# Shaping a minibinder against a BolA-like protein

The binder covers a surface of a eukaryotic BolA-like protein made up of the edge of a β-sheet, a neighboring helix and nearby loops. It is an 85-residue minibinder whose third strand pairs with that edge through backbone hydrogen bonds.

Target sequence: MFHGPRQAWVEARLRERFTPTHLEVVNESHGPKENESHFFACIVSEEFEGKKALDRHRLVNAALQNPDGTLPFHALRIAAKTPAQWDADSRVPPAPRCAGGDK

Starting binder: MLRLVDVVYGDKSDTVLFFFQDEDDEDEMYVIQAPLNGDGVIIELDVEADPDVREILREIAEFFKDFDVRYEIDGDTVRVRISRR

The two are predicted to dock like this:
Amino acid sequence: MFHGPRQAWVEARLRERFTPTHLEVVNESHGPKENESHFFACIVSEEFEGKKALDRHRLVNAALQNPDGTLPFHALRIAAKTPAQWDADSRVPPAPRCAGGDK
Amino acid sequence: MLRLVDVVYGDKSDTVLFFFQDEDDEDEMYVIQAPLNGDGVIIELDVEADPDVREILREIAEFFKDFDVRYEIDGDTVRVRISRR
């Protein structure tokens, strides 16, 4: 499976900034995955406690912006949740992906 | 349903970030980066890769109703040009 440098960079930045209890980054690029143009990020972190949804998303984008204000991809779909929200939204406990054994 | 909630201009770049919030799941947001040049902001959408393109177009048109907004459709690509009148 393709796991490119932009995806790795996004994952590292989000882990560093938010110390998430759950993090999922998915390459949603249409066509060749090597384009790394579209991403989904699900971030579950205590850092989001007490913050409104828009403020959480601004923090996520600030963590991924280059110093000049650009993002290294075309588009990002973000789900930024607290651990309490994550547990409430799921009938299944949060768990790492098991398919392929790539963790 | 997506709603355009913020537009952010790059300080040292020719880019604009568009923030769309999902009204049915307030914890979800979609962010698109578009170039800004001498002719204005040019947003390229791919009907296969970008979610809810029709909703994105509607939100852009409403948010920028005082601007000149032009559309071009080329296969799966929708190009939106936003410039001042």

Every structure here, and every verdict on whether binding rises, falls or holds, is computed rather than measured. Each round mutates the best design so far and is judged against it, and only improvements carry forward.

## 1. Q33S

A quick check on Q33S: gain, loss, or wash? A predicted loss, so the starting design stays. On the binder's third strand, Q33 rests against target T70 and L71 and hydrogen-bonds to the backbone of L71 and F73, while its own backbone pairs with H74. Serine is probably too short to make the side-chain bonds, though the variant yields no reliable bound structure to inspect.

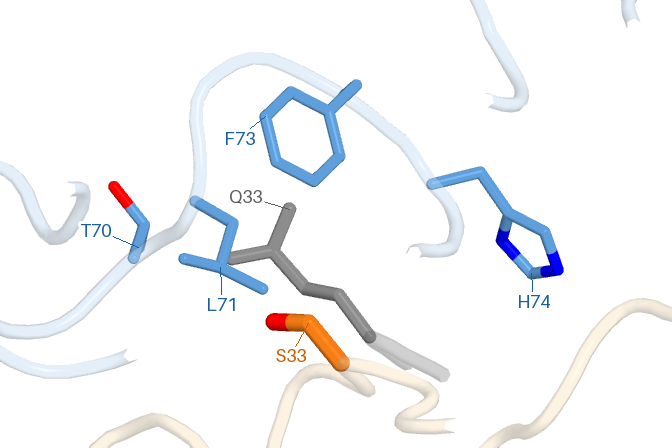
Q33S beside target T70, L71, F73 and H74, with the old side chain gray, the new one orange and target residues blue. Dashes in these pictures mark polar contacts in a single prediction; the text counts only contacts that most of the models share.

## 2. M29A

Where does M29A belong: stronger binder, weaker binder, or no change? It is predicted to be much stronger, and it carries forward. On the third strand, methionine lies against target L54 and H57. Alanine keeps the H57 contact and the backbone bond to target I78, and binder E26 now meets target A53. A small side chain plausibly lets the strand sit beside the helix without crowding.

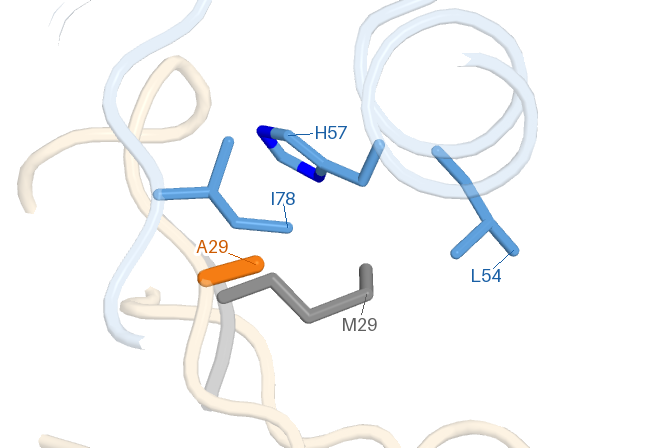
M29A with target L54, H57 and I78.

## 3. L2W

Should we prioritize L2W when choosing binders to make? There is no particular reason to: predicted binding is about the same, and the mutation is dropped. Leucine, early in the binder's first strand, has no lasting contact with the target, and tryptophan only grazes target R77.

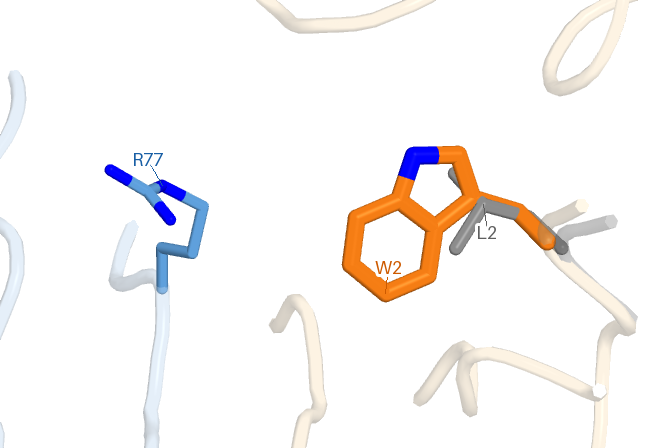
L2W near target R77.

## 4. L17F+Q21M+E48G

Does L17F+Q21M+E48G weaken the interaction? No, the modelled interaction tightens, and all three mutations are kept. On the binder's second strand, F17 retains target L71 and adds Q65, while M21 settles against target L54 and H57, which glutamine only brushed. In a loop, E48G gives up contact with target H30. Better nonpolar packing may explain the gain, but no mutation is tested alone.

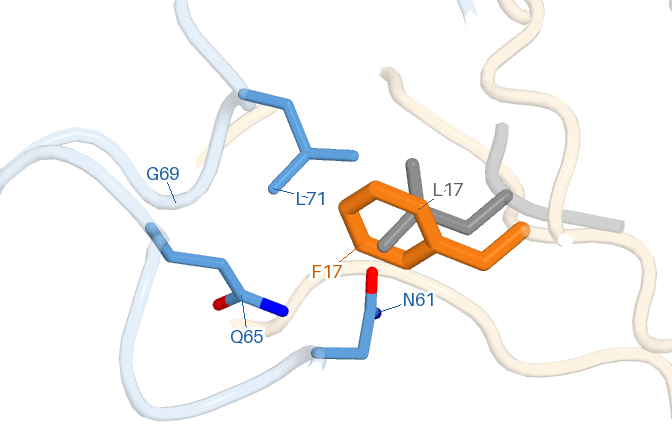
L17F among target N61, Q65, G69 and L71.

## 5. K12R+Y30L+P35R+D50L

Would K12R+Y30L+P35R+D50L bind less well than the best design so far? No, it is expected to bind better, and all four carry forward. In the binder's loops, R12 keeps lysine's contact with target D68 and adds a bond to the P67 backbone, while L50 gains packing against target H38. On the third strand, L30 only skims target A75, L76 and R77, where tyrosine packed, and position 35 still has no steady partner. Binder D46 also picks up target H30 and H38, and binder P51 reaches R77. This round alone cannot divide the credit.

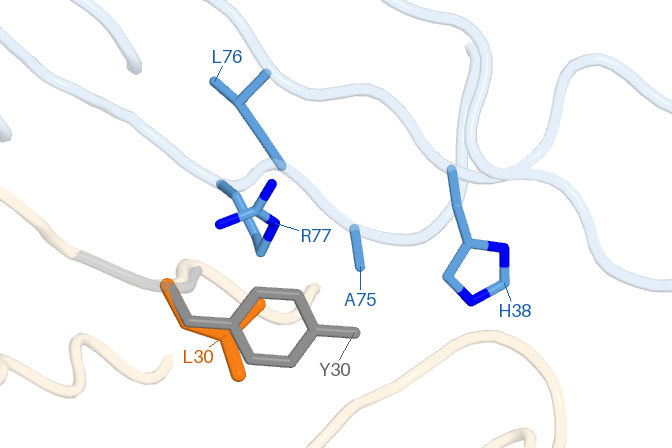
Y30L with target H38, A75, L76 and R77.

## 6. M21L+D27A+A29L

Is it true that M21L+D27A+A29L leaves binding unaffected? No, predicted binding drops sharply, and the set is discarded. Binder L21 loses methionine's hold on target L54 and H57, while the enlarged residue 29 now touches both. In the loop before the third strand, D27A removes a salt bridge to target R56. Renewed crowding at position 29 is a reasonable suspect, though it is not isolated.

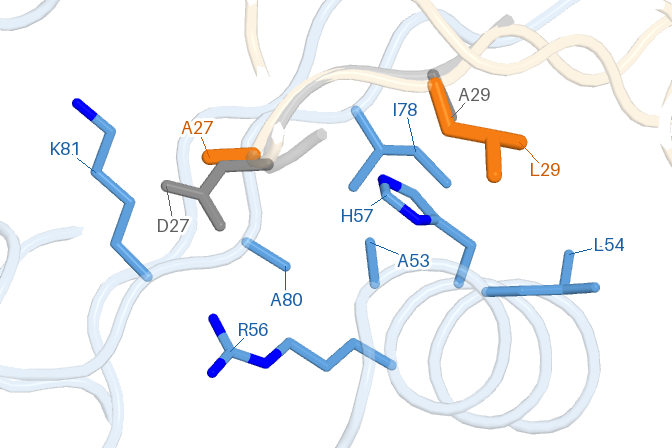
D27A+A29L near target L54, R56, H57 and A80.

## 7. D27T+A29M+E44D+D46E

Is D27T+A29M+E44D+D46E a gain, a loss, or a wash? A computed loss, so nothing is kept. Binder T27 lacks the salt bridge to target R56. On the fourth strand, E46 loses the hydrogen bond to target H30, while D44 preserves the backbone bond to target H74. The restored M29 touches target A53, R56, H57 and I78, yet binder F19 and M21 both lose target L54. Methionine may be making its contacts at its neighbors' expense.

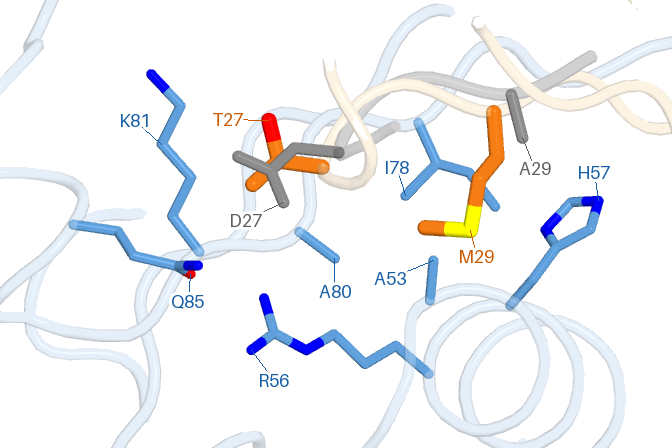
D27T+A29M with target A53, R56, H57, I78 and K81.

## 8. R12F+F17Q+E44Y+D76S

Which bin takes R12F+F17Q+E44Y+D76S: stronger, weaker, or unchanged? Much weaker, by prediction, and it is set aside. Binder Q17 trades an aromatic ring for hydrogen bonds to target N61, Q65 and the G69 backbone. Meanwhile R12F loses the bond to target P67, E44Y the bond to target H74, and the loop mutation D76S the contact with target H30. New hydrogen bonds need not repay such losses, since polar groups must shed water to form them.

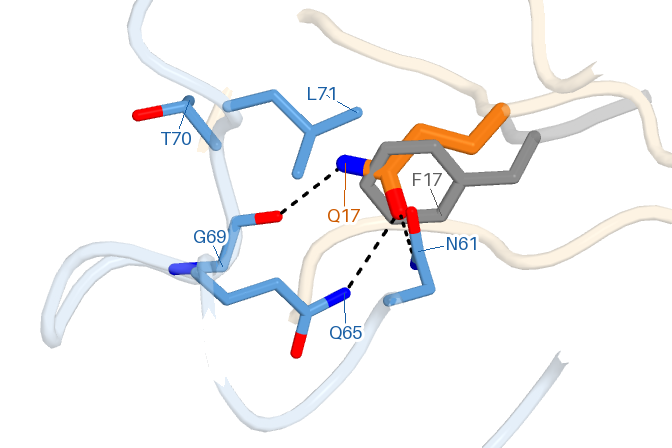
F17Q among target N61, Q65, G69 and L71.

## 9. A29H

Does A29H deserve priority among binders to make? No, predicted binding falls steeply, and alanine stays. Histidine keeps the backbone pairing and adds a contact with target A53 and a hydrogen bond to H57. However, binder M21 comes away from target L54 and H57, and binder E26 loses its backbone bond to H57. This single mutation supports the inference that bulk here disrupts the surrounding fit.

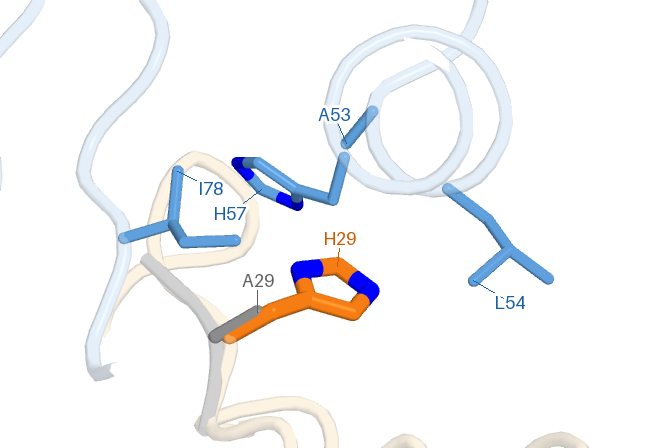
A29H beside target A53, L54, H57 and I78.

## 10. L30Y

Does L30Y weaken the interaction? Yes, greatly in the model, so leucine remains. Tyrosine leans on target R77 more firmly than leucine does, but binder P51 loses R77, and binder E44 loses its backbone bond to target H74. The ring may hold nearby parts of the binder away. This reversal suggests that Y30L contributes to the gain in round 5.

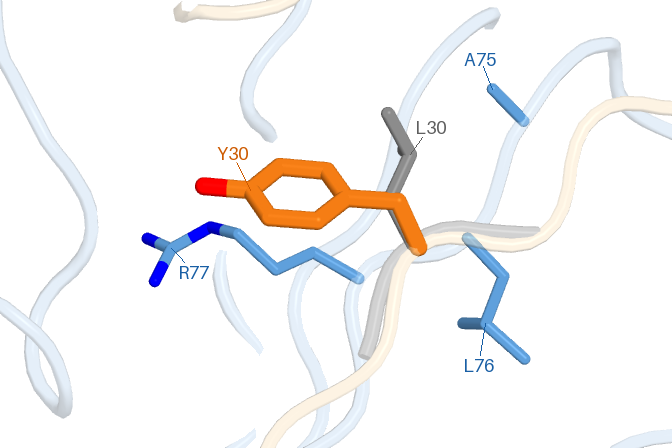
L30Y with target A75, L76 and R77.

## 11. F17L+A29N+I32V+Q33R

Would F17L+A29N+I32V+Q33R bind less well than the best design so far? Yes, far less well by computation, and it is dropped. Beforehand, binder F17 covers target Q65 and L71, A29 sits against target H57, I32 brushes target H74 and A75, and Q33 bonds to the target's loop backbone. The variant cannot be placed with confidence, but earlier single mutations cast suspicion on positions 29 and 33.

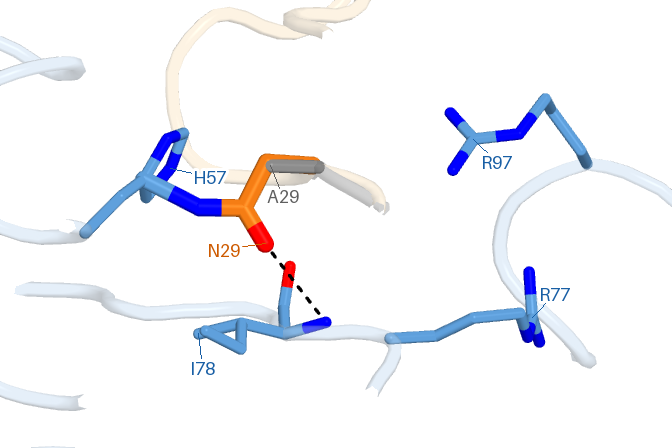
A29N near target H57, R77 and I78.

## 12. F17Y+E26D+E28I+A29I

Is binding indifferent to F17Y+E26D+E28I+A29I? No, it is predicted to drop a long way, and none is retained. Besides F17 and A29, the set alters binder E26, a loop residue touching target A53 and H57, and E28, a strand residue resting on target A79. No dependable complex emerges to explain the loss, although branched isoleucine at 29 would fit the crowding idea.

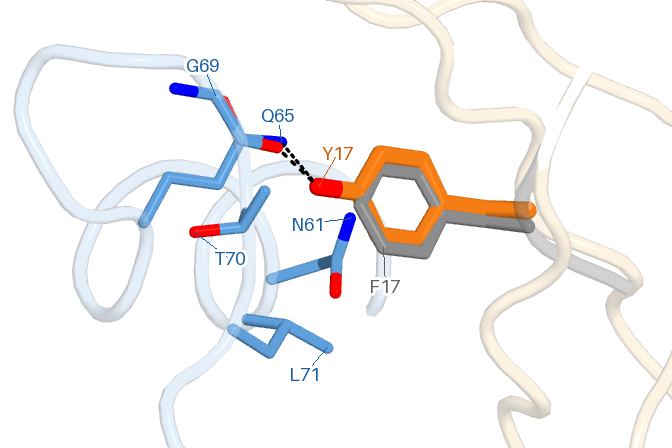
F17Y with target N61, Q65, G69 and L71.

## 13. D27T+E28D+E44D+D46S

Gain, loss, or wash for D27T+E28D+E44D+D46S? A predicted wash, so the best design so far stands. Binder T27 gives up the salt bridge to target R56, residue 28 shifts from target A79 to P93, and S46 keeps only a light touch on target H30 and H38. Backbone bonds at 27 and 44 persist, and binder S13 gains a bond to target D68. Round 7 shares D27T+E44D, which points toward A29M or D46E for that loss.

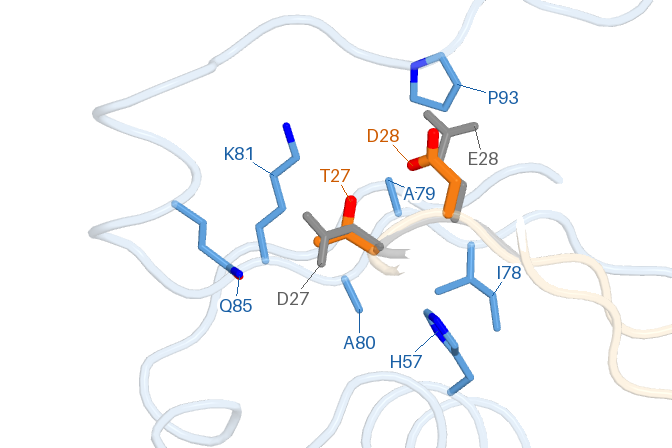
D27T+E28D near target A79, A80, K81 and P93.

## 14. A29R+Q33M+E44F

How would you sort A29R+Q33M+E44F: stronger, weaker, or no change? Far weaker in the prediction, and it goes no further. With no trustworthy bound arrangement, we can reason only from the old contacts. Arginine brings length and charge where alanine fits against target H57, and methionine lacks the amide that bonds to target L71 and F73. Any effect on binder residue 44's bond to target H74 is unknown.

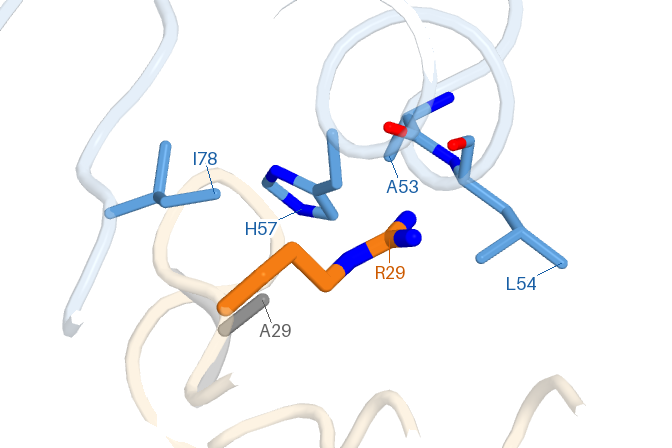
A29R, with the variant laid onto the earlier design's pose, beside target A53, L54, H57 and I78.

## 15. D27S

Should D27S move up the list of binders to make? Yes, predicted binding rises, and the mutation is kept. Serine preserves the backbone bond to target A80 and the contact with K81, while losing the salt bridge to R56. Binder D25 also comes near the like-charged target D89. These contacts do not explain the gain, but they suggest that the salt bridge is dispensable.

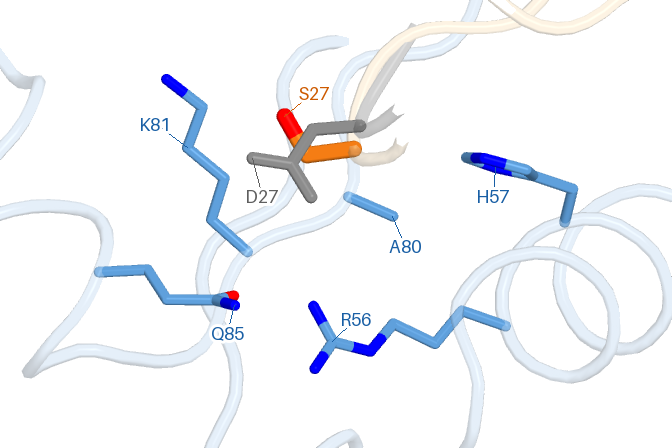
D27S with target R56, A80 and K81.

## 16. V8E

Does V8E loosen the interaction? No, the computed interaction is essentially unaffected, and valine stays. On the binder's first strand, valine has no regular partner on the target, whereas glutamate forms a salt bridge with target R58. Water competes strongly for exposed charges, which may be why the pair earns so little.

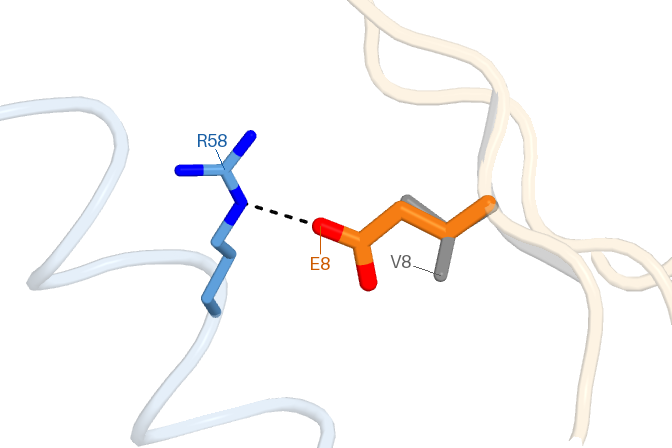
V8E beside target R58.

## 17. E28R

Would E28R bind less well than the best design so far? No, it is expected to bind about as well, and it is not adopted. Glutamate and arginine both lie against target A79, so the sign of the charge seems to matter little here.

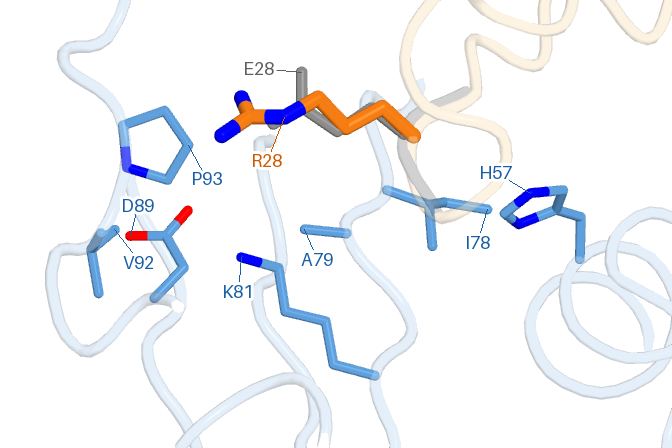
E28R near target A79, K81, D89 and P93.

## 18. S27F+E28F+A29L+D52I

Is it true that S27F+E28F+A29L+D52I makes no difference? No, modelled binding falls heavily, and the set is rejected. Binder F27 adds target Q85, F28 moves from target A79 to R77 and P93, and L29 adds target A53, while loop position 52 stays unengaged. Yet binder M21 and E26 lose their contacts with target H57, as in round 9. Bulk at 29 is again a likely contributor.

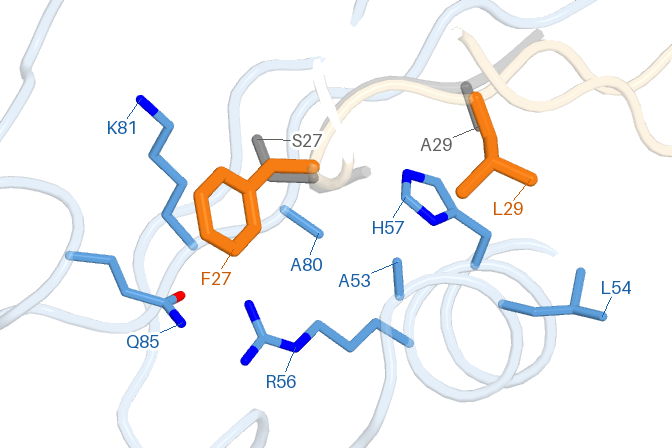
S27F+A29L with target A53, H57, K81 and Q85.

## 19. V5F

What about V5F: gain, loss, or wash? A predicted loss, so valine is retained. Either side chain reaches from the binder's first strand to target L54, but with phenylalanine, binder E26 loses target A53. The larger ring may shift the binder against the helix.

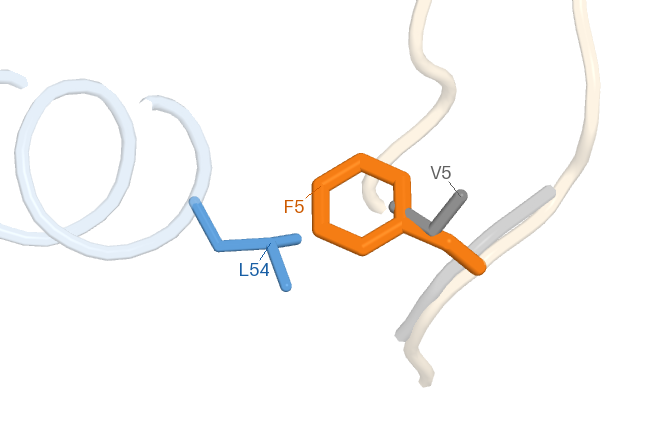
V5F beside target L54.

## What this target wants

The best design overall carries K12R+L17F+Q21M+D27S+M29A+Y30L+P35R+E48G+D50L and is predicted to bind far better than the start.

Final binder: MLRLVDVVYGDRSDTVFFFFMDEDDESEALVIQARLNGDGVIIELDVGALPDVREILREIAEFFKDFDVRYEIDGDTVRVRISRR

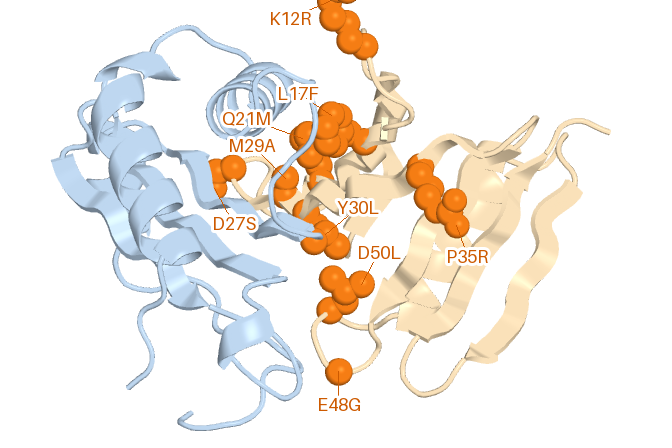
The whole final complex, with the target pale blue, the binder pale orange and side chains that differ from the start as orange spheres.

The predictions favor backbone pairing from binder positions 27, 29, 31 and 33 to target A80, I78, L76 and H74, with side chains that leave room for it. Single mutations support serine over aspartate at 27, alanine at 29, leucine over tyrosine at 30, and glutamine at 33, whose amide reaches the target's loop backbone.

Around that strand, they favor nonpolar cover: binder V5, F19 and M21 on the helix around target L54 and H57, F17 on target Q65 and L71, and L50 on target H38. The evidence for 17, 21 and 50 comes only from combined mutations, and F19 is never varied.

Above all, the predictions argue against enlarging residue 29, and also against an aromatic ring at 5 or 30 and the loss of Q33. An added salt bridge at 8 or a reversed charge at 28 brings no predicted benefit. On this surface, a side chain is best judged by the contacts it lets its neighbors keep as well as by its own.